User: The target is a nucleotidyltransferase domain-containing protein from Methanosarcinales. Its site combines an extended loop near the N-terminus, the helix that follows, a nearby strand and the C-terminal tail.

Target sequence: MPEPPAPMQDKSVKTTELEPLPKGWEVVMYLKKVIRSLEIEAYKIFIFGSRARGESTVRSDYDFLILIKEKIDFEKKREVIRAVRRRMSERLIPVDMFIISTEEFEKYRTIVGNIVYSASREGIEI

Starting nanobody: DVQLVESGGGLVQPGGSLRLSCAASESIFRINFIAWYRQGPGEQRELVAVITRAGRTGYADSVKGRFTISRDNAKNMVYLLMSNLRPEDTAVYYCNRLLEGPWGQGTQVTVSS

Here is the predicted structure of the unmutated complex.
Amino acid sequence: MPEPPAPMQDKSVKTTELEPLPKGWEVVMYLKKVIRSLEIEAYKIFIFGSRARGESTVRSDYDFLILIKEKIDFEKKREVIRAVRRRMSERLIPVDMFIISTEEFEKYRTIVGNIVYSASREGIEI
Amino acid sequence: DVQLVESGGGLVQPGGSLRLSCAASESIFRINFIAWYRQGPGEQRELVAVITRAGRTGYADSVKGRFTISRDNAKNMVYLLMSNLRPEDTAVYYCNRLLEGPWGQGTQVTVSS
């Protein structure tokens, strides 16, 4: 049975500084750091909206959809969103965000006008 | 869900070169950051290089100037060209998105005299 040589699946990745920093790196890495500190396990994170369509300005909000495997209750969801927005605003990063379970994603991704529909069609995984 | 499979590792002498490949099971067109990581014996996994959807790159200081990451969205491939290899580059190399896990099996690179 083999132990796999590298099965670290979580916090075992060493902090690394990159040179140069790719566009968007700092925002994404900070977002992921914040999400990890709030003890939710993001399955996937998408950016959508104007930034995904290439239509954004420097002052445009970041529209993030956070996909989680299992639904969390409404109050927990609200607490997470508020905390993320607060932490990101400390770095002057305007964020609009949505947290959706995989079940909800499948349910809503075909409904025109739903935010999940938009993210499923134009979202860029980050 | 996309699966990323690493290949191209092997045994090389110091100063040698090796090209690693990362094959994706589905389109990578909508995945912005794809990165190579490595984990040496008894060490934490570390980020080595990253490439964006638009082709912008970044490198860890320890490999800058020696390694080149590239990406072919049409073929759903990502590559790591490693040149002037050193013993400290010995590691299992992984290709992944920026979310931690799930990880593939990786590909072993061994740099030894």

How do they meet?

Advisor: Every structure and outcome here is computed, so each is plausible but unconfirmed by measurement. Numbering runs sequentially along each chain. The nanobody's CDR1 lies along target I124 and E125, CDR3 meets the helix around target M29 and K32, and CDR2 and the framework follow the target loop from V13 to P22.

User: What does T52S+G58E+L98I do?

Advisor: It is predicted to be severely damaging. Originally, binder L98 rests against target W25 and M29, while binder T52 and G58 skim the loop around target P22. The new design cannot be placed reliably, so contacts don't reveal which swap is responsible. The starting nanobody remains the current lead.

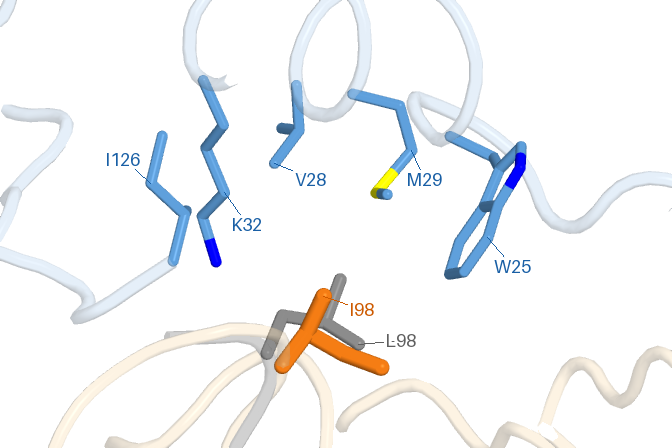
L98I on the earlier pose near target W25, M29 and K32, with the old side chain gray, the new one orange and target residues blue. Each close-up shows one of several predicted models, with close polar atoms joined by dashes; the discussion ignores those that don't recur across predictions.

User: And R30V+R53L+R97N?

Advisor: Predicted binding is far weaker, with no dependable pose. In the current lead, binder R30 hydrogen-bonds to the backbone of target R121, binder R53 touches target I124, and binder R97 forms a salt bridge with target E125. Shorter, neutral side chains probably sacrifice both reach and charge pairing.

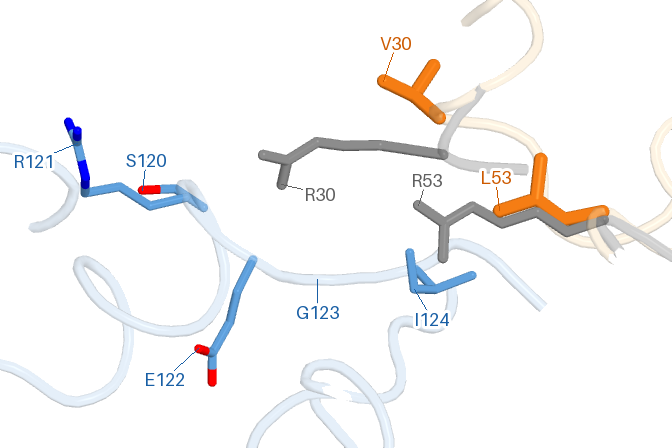
R30V+R53L on the earlier pose, beside target R121, E122 and I124.

User: How about N32L+R97K?

Advisor: This pair is predicted to be advantageous and becomes the current lead. Binder L32 keeps the backbone hydrogen bond to target E125 and extends its packing from target I124 to I126, plausibly because leucine suits these nonpolar neighbours. Binder K97 retains the salt bridge to target E125 without arginine's close approach to the positive target K44. Either swap could supply the gain.

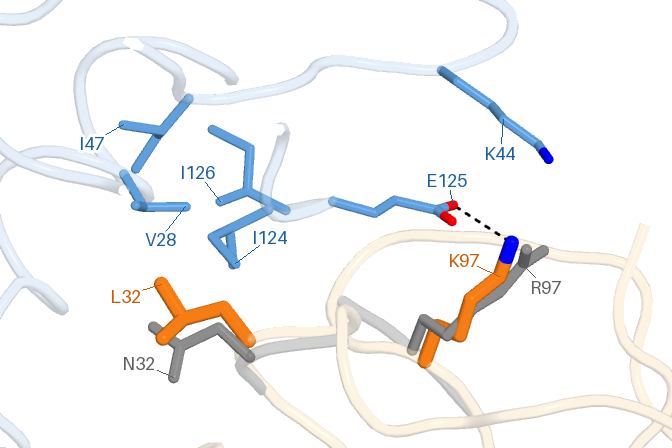
N32L+R97K with target K44, I124, E125 and I126.

User: What happens with K97R+G101K?

Advisor: It is predicted to weaken binding and is dropped. Either residue at binder position 97 pairs with target E125, and neither residue at 101 makes steady contact, so the contacts leave the loss unexplained.

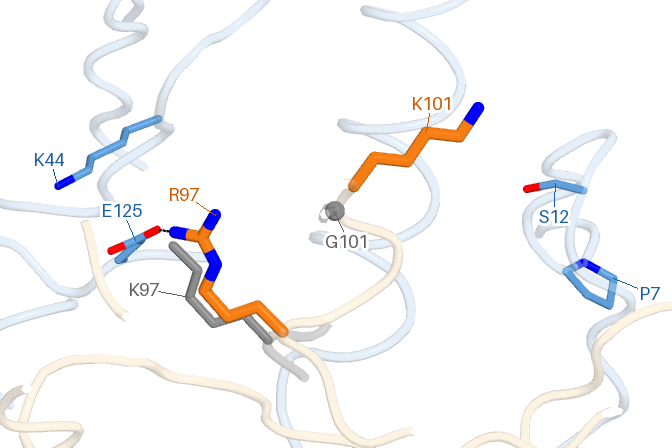
K97R+G101K with target S12, K44 and E125.

User: What about L32I+L99D?

Advisor: Predicted binding is much weaker, and the placement becomes uncertain. Binder L32 had nestled against target I124 and I126, and binder L99 against target M29. Isoleucine branches closer to the backbone and aspartate offers little nonpolar surface, so either might spoil the fit.

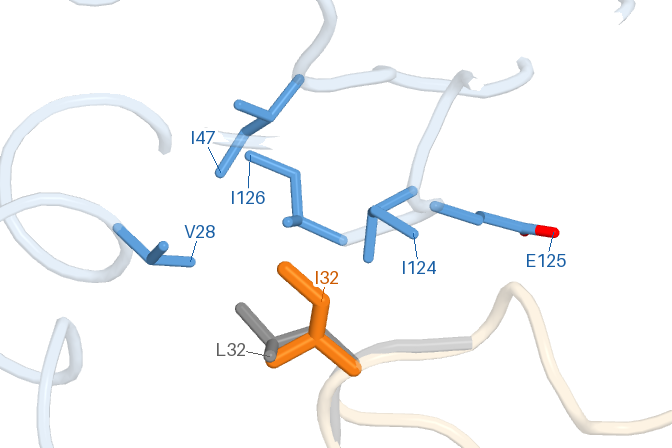
L32I on the earlier pose, near target I124, E125 and I126.

User: How does R30K+L99S fare?

Advisor: It is predicted to be very damaging. Binder K30 keeps the hydrogen bonds to target R121 and E125 but loses arginine's packing against target E122 and I124. Binder S99 gives up target M29 and only grazes target K32. Binder Y59 also loses its backbone bond to target E19. Reduced packing may loosen the wider interface.

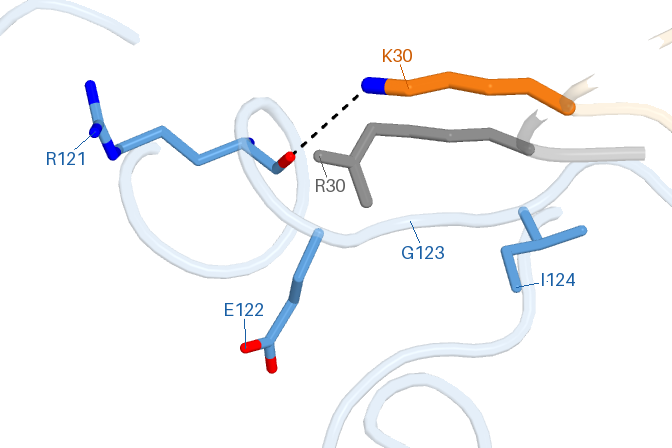
R30K beside target R121, E122 and I124.

User: And Y59M+L99Y?

Advisor: These swaps are predicted to weaken binding greatly, leaving no trustworthy pose. Binder Y59 bonds to target E19 through its backbone, which methionine could also do. Tyrosine may be too bulky where binder L99 meets target M29, but the cause is unresolved.

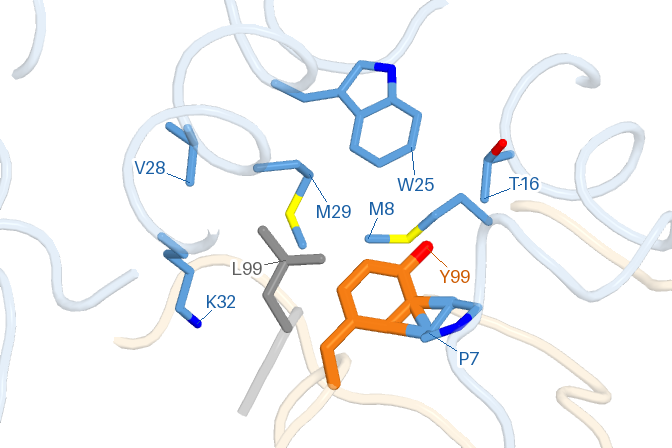
L99Y among target W25, V28, M29 and K32.

User: What does Y59K+L99D give?

Advisor: Predicted binding is weaker. Binder K59 preserves the backbone bond to target E19, but binder D99 leaves target M29 and merely brushes target K32. The nanobody shifts, losing contacts with target K11, K14 and L18, which may account for the decline.

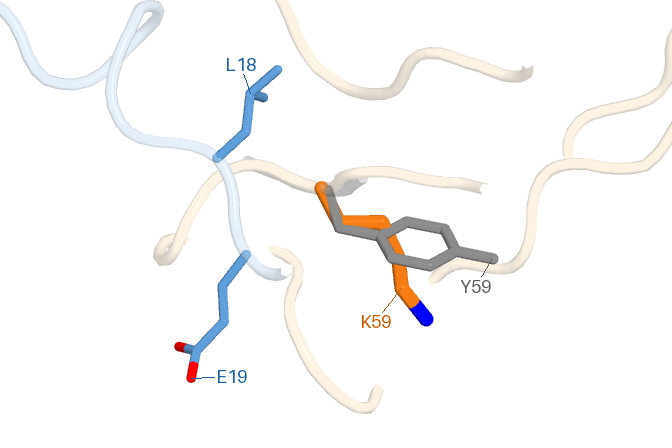
Y59K beside target L18 and E19.

User: How about R53W+Y59H?

Advisor: The combination is predicted to be highly damaging. It replaces binder R53, which lies against target I124, and binder Y59, which pairs with the backbone of target E19. No reliable arrangement emerges to show what either new ring does.

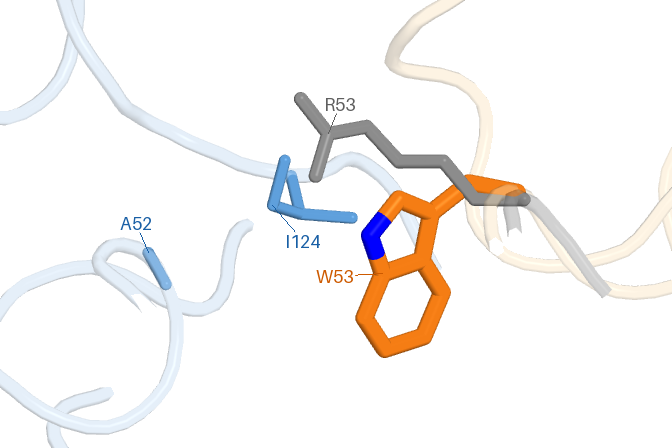
R53W on the earlier pose, near target A52 and I124.

User: And R30Y+R53N+L99I?

Advisor: Predicted binding is far weaker. Binder Y30 keeps the backbone bond to target E125 but loses arginine's hydrogen bond to target R121 and its packing. Binder N53 scarcely reaches target I124, and binder I99 meets target K32 instead of M29. A looser grip on the tail is a likely contributor.

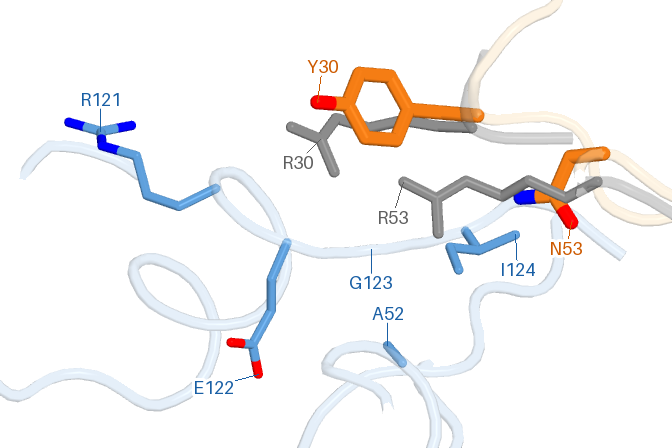
R30Y+R53N with target R121, E122 and I124.

User: What about F33I+G58A?

Advisor: It is predicted to weaken binding sharply, with no settled pose. Binder F33 lies against target W25 and V28, a surface isoleucine may cover poorly. Binder G58 sits beside the target loop around E19 and P20, where even a methyl group might crowd.

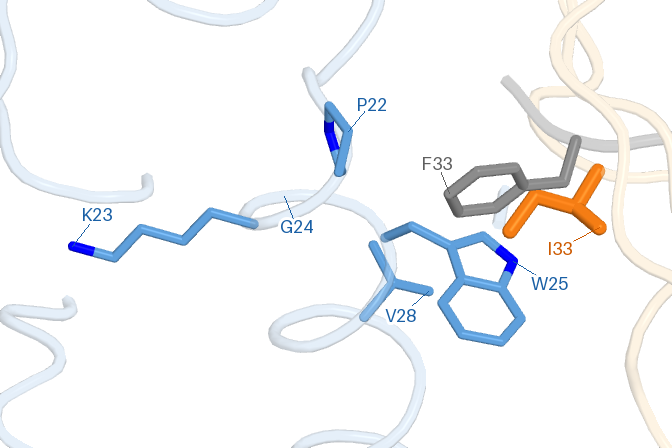
F33I near target G24, W25 and V28.

User: How does I34L+L98T+E100D fare?

Advisor: Predicted binding is stronger, making this the current lead. Binder L98 touched target W25 and bonded to target K32 through its backbone. Its replacement, T98, contacts target M29 and K32 and can use its hydroxyl to bond with that lysine. Binder D100 rests against target K32 and trades glutamate's salt bridge there for one with target R36. Binder position 34 makes no steady contact either way. Polar groups may suit this basic helix face, though no swap is isolated.

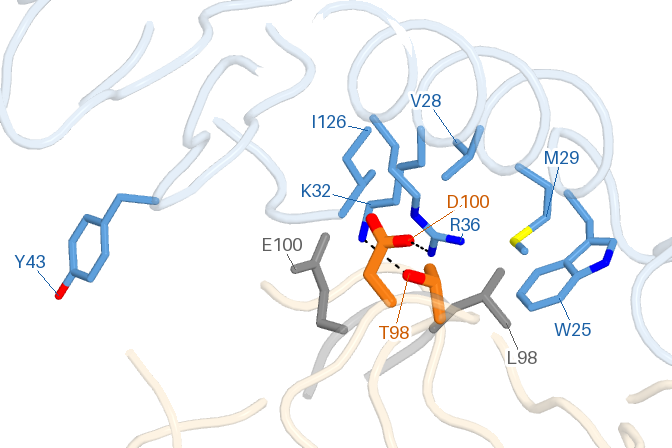
L98T+E100D with target W25, M29, K32 and R36.

User: What happens with V50E+L99F?

Advisor: It is predicted to be severely damaging, and the nanobody finds no convincing position. Binder V50 occupies a nonpolar patch of target L18, P22 and W25, where burying a charge is probably costly. Phenylalanine might also crowd target V13 and M29, which binder L99 touches.

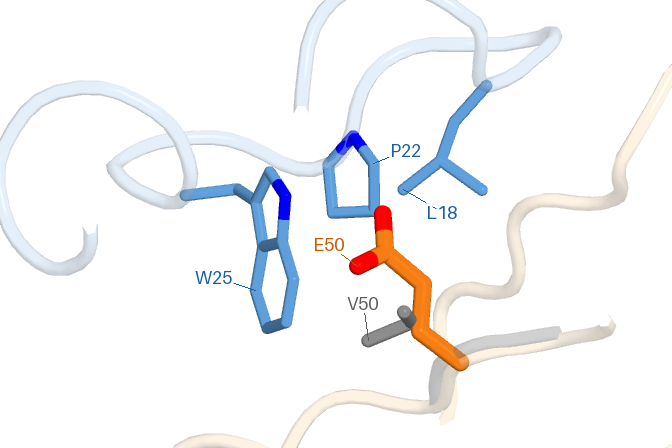
V50E on the earlier pose, against target L18, P22 and W25.

User: And L99E+G101K?

Advisor: This design is predicted to strengthen binding and takes over as the current lead. Binder E99 keeps leucine's contacts with target V13 and M29, perhaps because glutamate has a longer carbon stem than aspartate, though it sits near the negative target D10. Binder K101 lightly touches that aspartate, unlike glycine, and may offset the repulsion. Binder Y37 also regains contact with target V13.

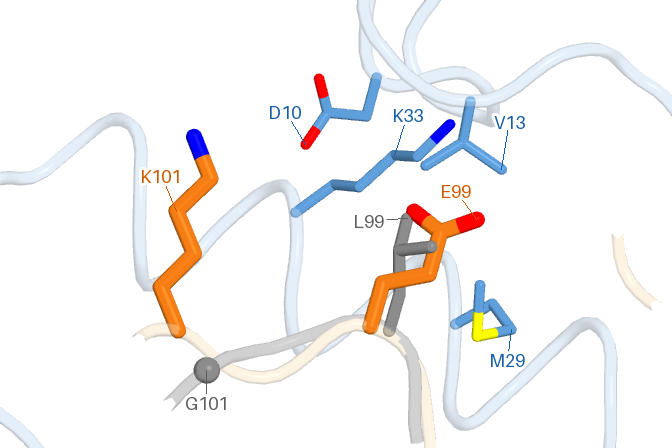
L99E+G101K with target D10, V13 and M29.

User: What does F33Y+E99L do?

Advisor: Predicted binding is weaker. Binder Y33 keeps the ring's packing and adds hydrogen bonds to the backbone of target K23, G24 and W25. However, binder L99 holds target M29 without V13, and contacts to target T16 and L18 are lost elsewhere. The added bonds apparently fail to compensate.

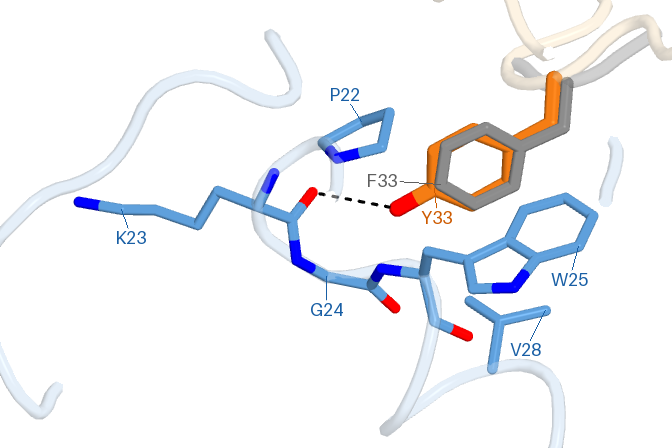
F33Y beside target K23, G24, W25 and V28.

User: How about Y59D+D100E?

Advisor: That pair is predicted to be damaging. Binder D59 loses the backbone bond to target E19, possibly through repulsion between the acids. Binder E100 keeps the current lead's salt bridge to target K32 but approaches the negative target E125. The pose moves, shedding framework contacts with target K11, V13 and K14.

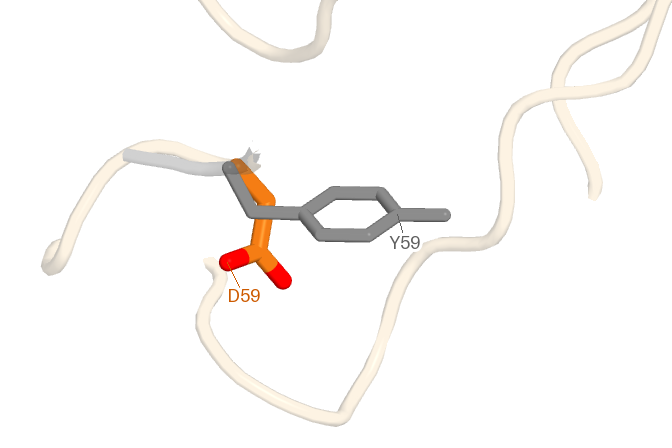
Y59D, with the old binder laid onto the new pose.

User: And T98L+K101G?

Advisor: These reversions are predicted to weaken binding greatly. Binder L98 adds contact with target V28 but exchanges threonine's packing and side-chain bond with target K32 for a backbone bond. Binder G101 no longer reaches target D10, and the framework slips from target K11, V13 and K14. This suggests the threonine, the lysine or both help seat the nanobody.

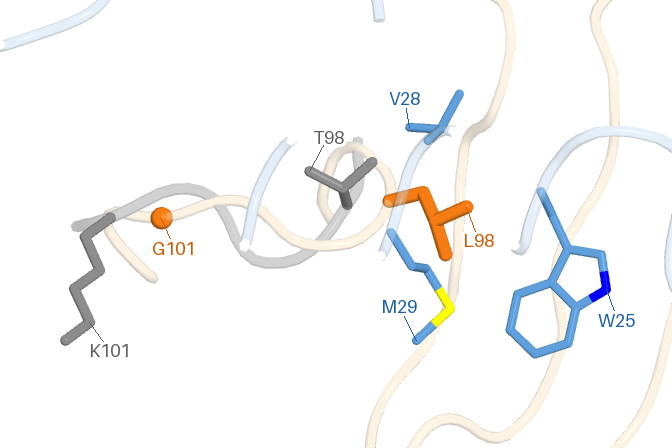
T98L+K101G near target W25, V28 and M29, with the old binder laid onto the new pose.

User: What about I31P+R53W?

Advisor: It is predicted to be tolerated, with little change, so the current lead stays. Binder P31, like isoleucine, only grazes the tail. Binder W53 loses target I124, while binder S27 gains a bond to target K44 and binder F29 engages target F46 and E125, perhaps balancing the loss. Tryptophan at 53 can therefore be accommodated, at least in this setting.

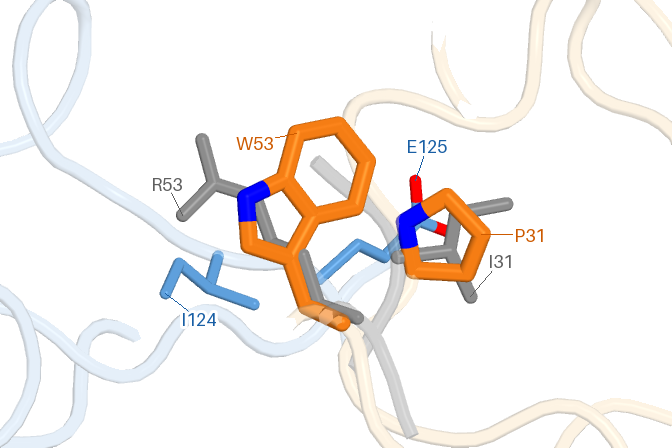
I31P+R53W near target I124 and E125.

User: Which design is best overall?

Advisor: The one carrying N32L+I34L+R97K+L98T+L99E+E100D+G101K. Its predicted binding is far stronger than the starting nanobody's, and its interface is modelled with confidence.

Final sequence: DVQLVESGGGLVQPGGSLRLSCAASESIFRILFLAWYRQGPGEQRELVAVITRAGRTGYADSVKGRFTISRDNAKNMVYLLMSNLRPEDTAVYYCNKTEDKPWGQGTQVTVSS

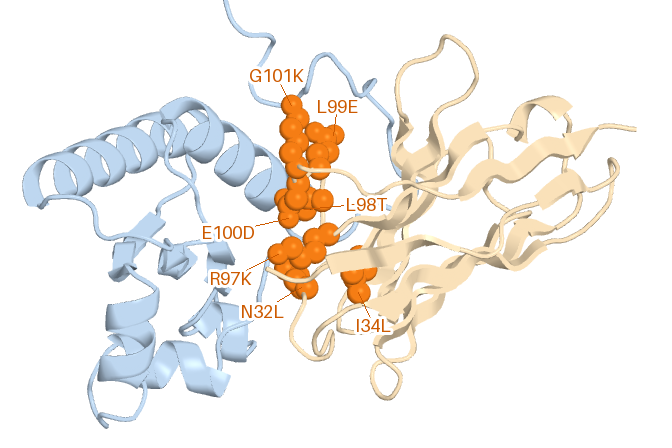
The final complex, with the target pale blue, the binder pale orange and side chains that differ from the start as orange spheres.

User: What does this target want from a binder?

Advisor: Swaps come in groups, so individual preferences are inferences. Along the target's tail, the predictions favor binder R30 to reach the backbone of target R121, leucine at binder 32 against target I124 and I126, and lysine at binder 97 opposite target E125.

On the helix, they favor binder F33 over target W25 and V28, with the small, polar binder T98 and acidic D100 engaging target K32. Binder position 99 appears to need a side chain that reaches target M29, either leucine or, alongside binder K101, glutamate. Along the target's loop, nonpolar binder L47 and V50 cover target L18, while binder R45 and Y59 supply backbone bonds.

The predictions argue against charge at binder 50, replacing binder R30, F33 or Y59, and short polar or aromatic side chains at binder 99. They also disfavor designs that gain a local contact while loosening the framework's hold on the target's loop.